How does a binder cover a surface that is both oily and charged? On the small ribosomal subunit protein bS6 from Desulfovibrionales, our site lies across strands and neighboring loops, where leucines and aromatic rings sit beside charged side chains that are costly to bury without a partner. Every structure and binding outcome here is an in silico prediction, not a measurement.

Here is the target: MVNKYEALLLFHPEVGTDGRRETLDKFAGVINSQGGQIVEEDDWGKRTLAYPIQKVTRGHYVRLEFALEGTAVTELERRIRITDGIMKFLTVKLADNFEPQAEEAA

And here is the starting nanobody, our first parent sequence: QVQLVESGGGLVQAGGSLRLSCAASGYTDSIFVMGWYRQAPGKERELVAGIYVPGGRPYYADSVKGRFTISRDNAKNTVYLQMNSLKPEDTAVYYCAANLEGENNGYYWGQGTQVTVSS

The two are predicted to dock like this:
């Protein structure tokens, strides 16, 4: 059963635009390989953190909204967890039984 | 040890409103997320709304978007959930939840507050 999720990713500020793009493309690949689909990518930009994380006081937030089988979310989270340059992430389920758009539309 | 104290639950007619509050105390790390989950009888606990503390950005389950609003009082580490246009399907125990920056897995949970929406 495909559900809709959101992942918030906090990138180390030194990763840079190309590094974030490469990383996000890899996560999209993992999602697609598991029969899922990116619904929305929302770049929240670099922000001053309310508290230091890994000794830095700024980070770059990117939000991914995606459709994925619930059983496949664990593999996505594993891939995120081992990715250098991501200081923190959180995945939440937004909806059950989501019907994503046709794959070519993504 | 983190302690979360909810308040504001109760009985309300469909179409009505309620406001939930959750105060966090006792934490030793910075809070990354605070928010609300709910659980109706026979169902799994599900997201209602959350707020990313460092950036102050809210997020919502699709079922409540447009009807519920989460906000945070930065000075008191307190979050509020304004629930408008309530429906019988919103009936559940509502749990405050917090995820700390130093913990990548799991949430701290409050004891829960009952919200009952009658038709």
């Amino acid at each position: 059963m495909v559900n809709k999720y959101e992942a918030l990713l906090l990138f180390h500020p030194e990763v840079g635009t190309d590094g974030r793009r490469e990383t996000l493309d890899k996560f999209a690949g993992v999602i697609n390989s598991q029969g899922g689909q990116i619904v929305e990518e929302d770049d929240w930009g670099k922000r001053t953190l309310a508290y230091p994380i890994q000794k830095v006081t700024r980070g770059h937030y990117v939000r991914l909204e995606f459709a994925l089988e619930g059983t496949a979310v664990t593999e996505l989270e594993r891939r995120i967890r081992i990715t250098d340059g991501i200081m923190k992430f959180l995945t939440v389920k937004l909806a059950d039984n989501f019907e994503p758009q046709a794959e070519e539309a993504a | 040890q983190v302690q979360l104290v909810e308040s504001g639950g109760g009985l309300v007619q469909a179409g009505g409103s309620l406001r939930l509050s959750c105060a966090a105390s006792g934490y030793t790390d910075s809070i990354f997320v605070m928010g609300w989950y709910r659980q109706a009888p026979g169902k799994e606990r599900e997201l209602v709304a959350g707020i990313y503390v460092p950036g102050g950005r809210p997020y919502y389950a699709d079922s409540v978007k447009g009807r519920f609003t989460i906000s945070r009082d930065n000075a008191k580490n307190t979050v509020y959930l304004q629930m408008n246009s309530l429906k019988p399907e919103d009936t559940a125990v509502y749990y405050c939840a917090a995820n700390l920056e130093g913990e990548n897995n799991g949430y701290y949970w409050g004891q829960g507050t009952q919200v009952t929406v009658s038709s």

Numbering runs sequentially along each chain, with no antibody scheme, and substitutions always belong to the binder. At the outset, binder Tyr52 hydrogen-bonds to target Glu6, while the CDR3 loop gathers around target Lys88.

We begin with Tyr59Arg/Leu100Val, which is predicted to be deleterious. In the parent sequence, CDR2's Tyr59 lies against target Val92, and the backbone of CDR3's Leu100 hydrogen-bonds to target Lys88. The mutant cannot be placed reliably, and either substitution could be responsible.

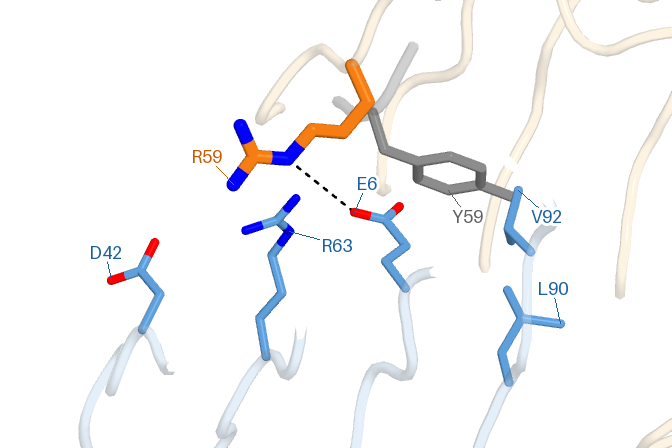
Tyr59Arg near target Glu6, Leu90 and Val92, with the old side chain gray, the new one orange and the target blue. In every panel, a dashed line is a polar contact in that particular model; the text goes by what most predictions agree on, which may be fewer bonds.

With Pro54Ala/Arg57Lys/Glu101Leu, predicted affinity increases. In CDR2, position 54 trades target Leu49 and Tyr51 for Tyr61, while Lys57 keeps target Trp44 but sits near the like-charged Arg47. Leu101 inherits the glutamate's contacts with target Tyr51 and Ile53, plausibly suiting these nonpolar neighbors better. Binder Phe32 also gains target Leu8 and Tyr61. The three share the credit, and this becomes the parent sequence.

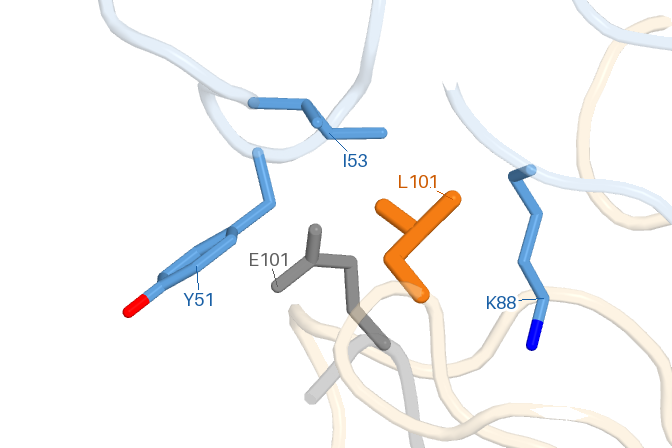
Glu101Leu beside target Tyr51, Ile53 and Lys88.

Ser30Glu/Lys57Arg is predicted to be neutral. In CDR1, Glu30 only grazes target Tyr51, where serine rested, and Arg57 retains target Trp44. Binder Ile31 gains a backbone hydrogen bond to target Tyr51, but binder Phe32 loses target Leu8. We keep the parent sequence.

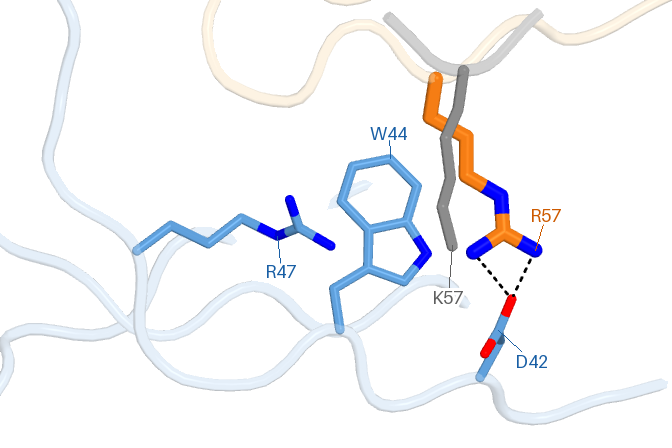
Lys57Arg with target Asp42, Trp44 and Arg47.

For Ser30Asp alone, the predicted effect is strongly negative. The serine's contact with target Tyr51 gives way to an uncertain binding arrangement. Since glutamate was accommodated in the previous mutant, charge alone seems an insufficient reason, and the contacts supply no other.

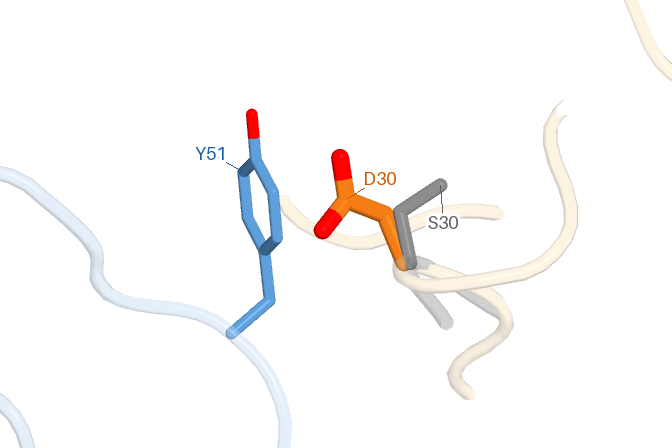
Ser30Asp by target Tyr51, overlaid on the parent's pose.

Asn99Phe/Tyr107Phe is computed to be highly unfavorable. In the parent's CDR3, Asn99 hydrogen-bonds to target Lys88 and Tyr107 leans on target Leu90. Phenylalanine has no polar group to offer the lysine, which may matter, but the mutant yields no dependable complex to inspect.

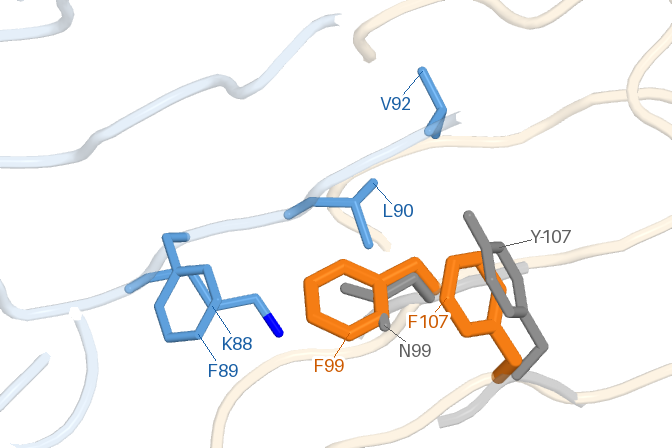
Asn99Phe/Tyr107Phe near target Lys88, Leu90 and Val92, overlaid on the parent's pose.

Predicted affinity decreases sharply with Phe32Tyr/Tyr59Leu/Tyr107Leu. Three aromatic contacts change together: CDR1's Phe32 against target Leu8, Tyr61, Lys88 and Leu90; Tyr59 against target Glu6 and Val92; and Tyr107 against target Leu90. Burying a hydroxyl at 32 or losing either ring could be costly, though the mutant's placement is unresolved.

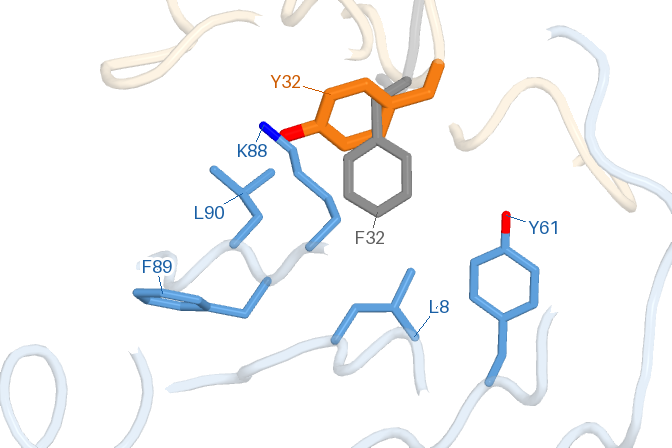
Phe32Tyr among target Leu8, Tyr61, Lys88 and Leu90, overlaid on the parent's pose.

Leu101Arg is predicted to be damaging. Leucine packs against target Tyr51 and Ile53, whereas arginine merely brushes target Tyr51 and Lys88, and binder Phe32 loses target Leu90. This isolated substitution suggests that the patch prefers a compact hydrophobic group to a long, charged one.

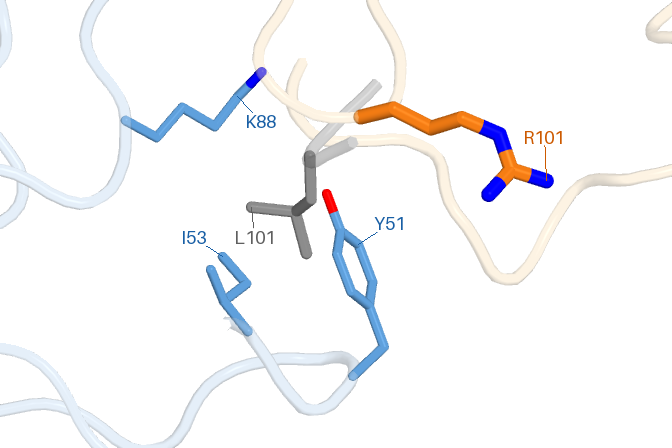
Leu101Arg with target Tyr51, Ile53 and Lys88.

Gly55Pro/Asn105Glu is computed to be highly favorable. CDR2's glycine scarcely reaches target Arg47, but proline sets its ring against target Trp44 and Tyr61, and may stiffen the loop. In CDR3, position 105 exchanges a hydrogen bond to target Glu77 for a glancing contact with Arg81. Binder Phe32 loses target Leu90, and binder Ala54 loses target Tyr61. Proline's packing is an attractive explanation, though it is not tested alone. Both substitutions enter the parent sequence.

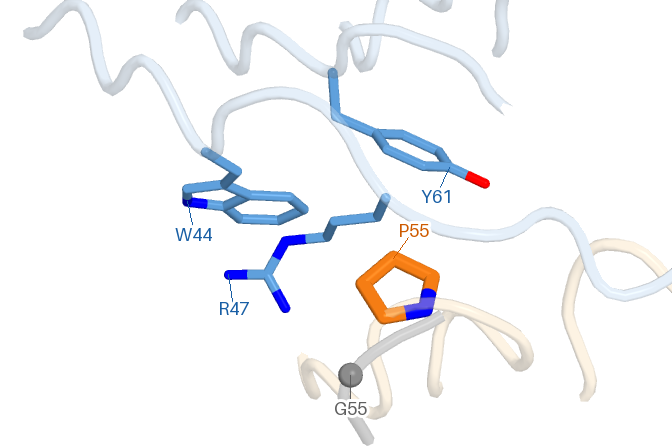
Gly55Pro beside target Trp44, Arg47 and Tyr61.

For Val33Tyr/Pro55Trp/Glu103Asp, the predicted effect is heavily negative, and no convincing complex emerges. CDR3's Glu103 has no stable contact to lose, but CDR1's Val33 meets target Leu90, and Pro55 meets target Trp44 and Tyr61. Large rings could crowd either place.

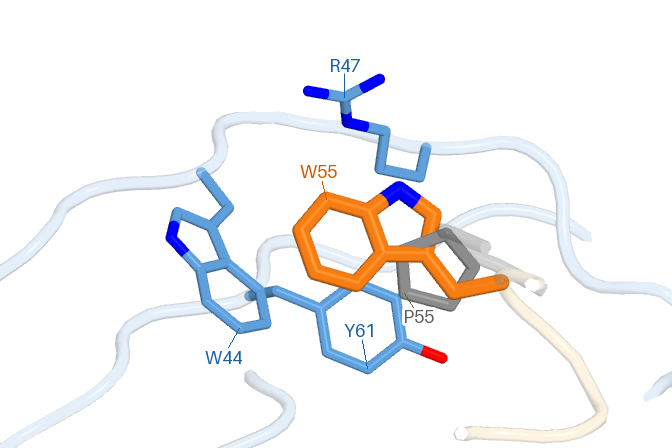
Pro55Trp with target Trp44, Arg47 and Tyr61.

Leu100Gln/Leu101Tyr/Tyr107Leu is predicted to be severely deleterious. The nanobody docks differently, with Tyr101 leaving target Tyr51 and Ile53 for Gly29, Asn32 and Ser33. Position 100 loses its backbone bond to target Lys88, and position 107 its faint contact with target Leu90 and Val92. We cannot say which substitution drives the move.

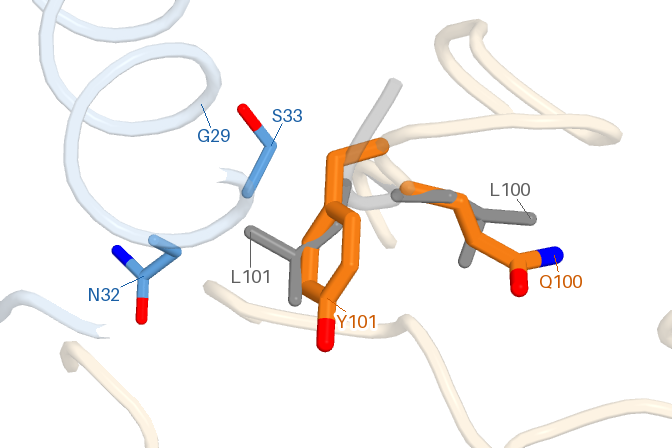
Leu100Gln/Leu101Tyr near target Gly29, Asn32 and Ser33, with the parent overlaid on the mutant's pose.

Glu103Gln is predicted to be tolerated. Glutamine makes a backbone hydrogen bond to target Lys88 where glutamate had no lasting contact, yet brings no clear benefit. The charge here appears dispensable, and the parent sequence stays.

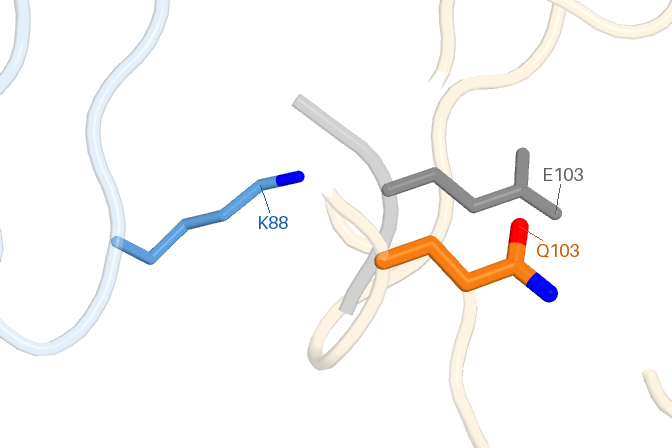
Glu103Gln next to target Lys88.

Val33Ala is predicted to be beneficial. Alanine hardly reaches target Leu90, which valine packed against, but binder Phe32 and Asn99 now both contact that leucine, while binder Tyr59 loses target Glu6. Removing two methyl groups may let the neighbors settle closer. We carry this mutant forward as the parent sequence.

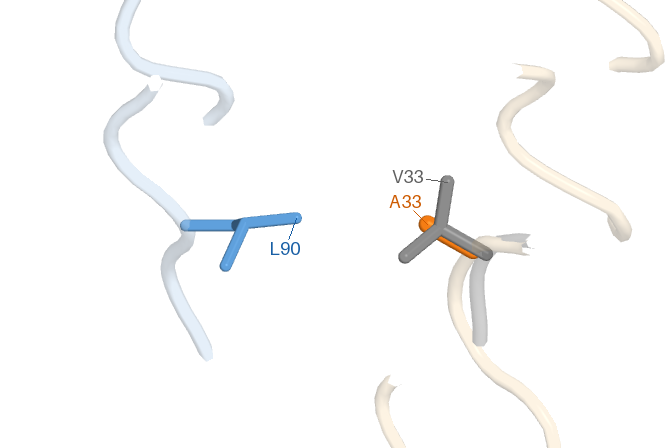
Val33Ala next to target Leu90.

Ser30Ala/Tyr52Arg/Glu105Asp is computed to be very unfavorable, with no trustworthy docking. In the parent sequence, Ser30 touches target Tyr51, Tyr52 bonds to target Glu6 while covering Leu8 and Trp44, and Glu105 now forms a salt bridge with target Lys88. Arginine might pair with Glu6 but replace the ring poorly, though the other substitutions may contribute.

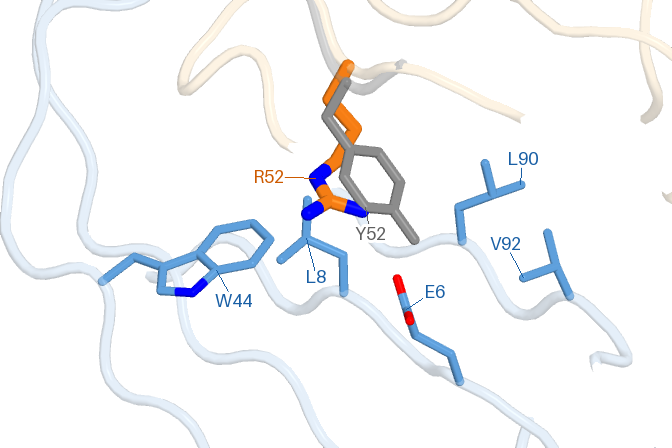
Tyr52Arg among target Glu6, Leu8 and Trp44, overlaid on the parent's pose.

With Pro55Trp/Tyr107Val, predicted affinity decreases steeply and the binding geometry is uncertain. Pro55 nestles among target Trp44, Arg47 and Tyr61, and Tyr107 rests on target Leu90. Both mutants carrying Trp55 fare badly, consistent with limited room, but neither isolates it.

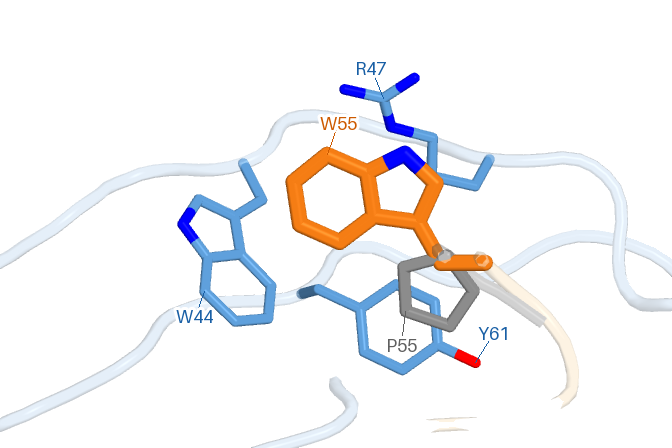
Pro55Trp amid target Trp44, Arg47 and Tyr61.

The predicted effect of Ser30Tyr/Tyr52His/Lys57Gln is negative. Tyr30 adds a hydrogen bond to target Tyr51, and Gln57 keeps target Trp44 without the like charge near Arg47. His52 preserves the bond to target Glu6 and contact with Leu8 and Trp44, but no longer packs against Glu6, and binder Phe32 loses target Leu8. Thinner packing may outweigh the polar gains.

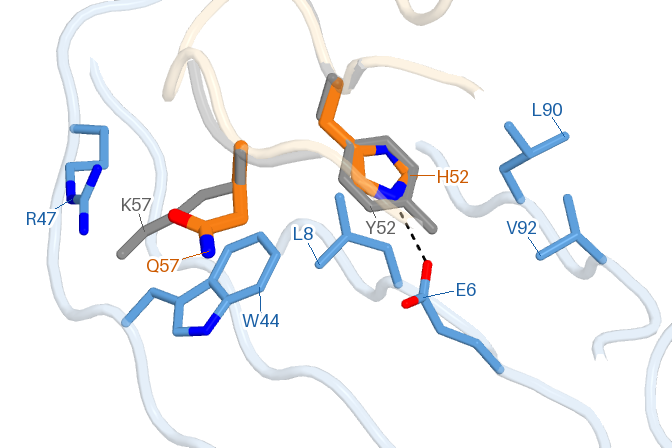
Tyr52His/Lys57Gln with target Glu6, Leu8, Trp44 and Arg47.

Asp29Ser is predicted to be neutral. Either residue at this CDR1 position just skims target Ala50 and Tyr51. Around target Lys88, binder Glu103 gains a backbone bond, while binder Leu101's packing and Glu105's salt bridge disappear, suggesting that these contacts can trade off. The parent sequence is retained.

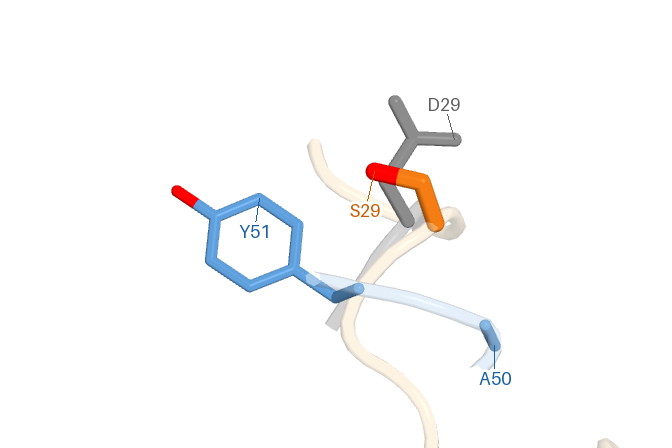
Asp29Ser near target Ala50 and Tyr51.

The best design overall therefore carries Val33Ala/Pro54Ala/Gly55Pro/Arg57Lys/Glu101Leu/Asn105Glu, with a confidently modelled interface and predicted binding far better than at the start.

Its sequence is: QVQLVESGGGLVQAGGSLRLSCAASGYTDSIFAMGWYRQAPGKERELVAGIYVAPGKPYYADSVKGRFTISRDNAKNTVYLQMNSLKPEDTAVYYCAANLLGENEGYYWGQGTQVTVSS

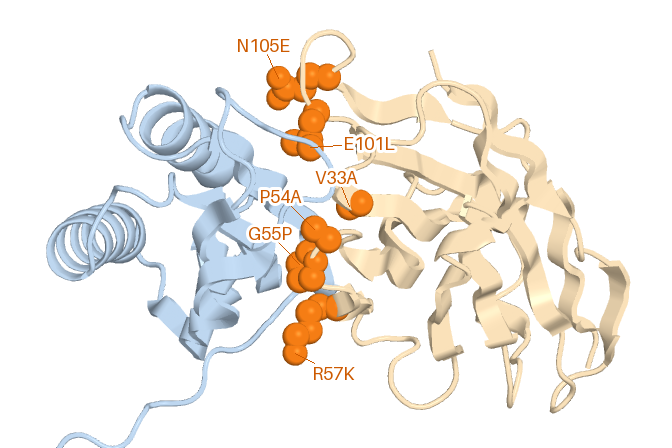
The final complex, with the target pale blue, the binder pale orange and side chains that differ from the start as orange spheres.

So what does this target want? The predictions favor close nonpolar packing with polar partners alongside. Binder Phe32 spans target Leu8, Tyr61 and Leu90, and a small residue at 33 seems to help it. Binder Tyr52 supplies both a ring for target Trp44 and a hydroxyl for Glu6. A compact proline at binder position 55 fits target Trp44 and Tyr61, and leucine at 101 suits target Tyr51 and Ile53. Binder Asn99 and the backbone of Leu100 hydrogen-bond to target Lys88. Binder Tyr59 and Tyr107 cover target Val92 and Leu90, while the untested framework residue Asp62 pairs with target Lys4.

The predictions disfavor aspartate at binder position 30 and arginine at 101. On weaker evidence from combined substitutions, they also disfavor large rings at 33, 55 or 99, and replacing Phe32 or the tyrosines at 52, 59 and 107. Positions 29 and 103 appear more forgiving, and an added hydrogen bond does not by itself promise higher predicted affinity.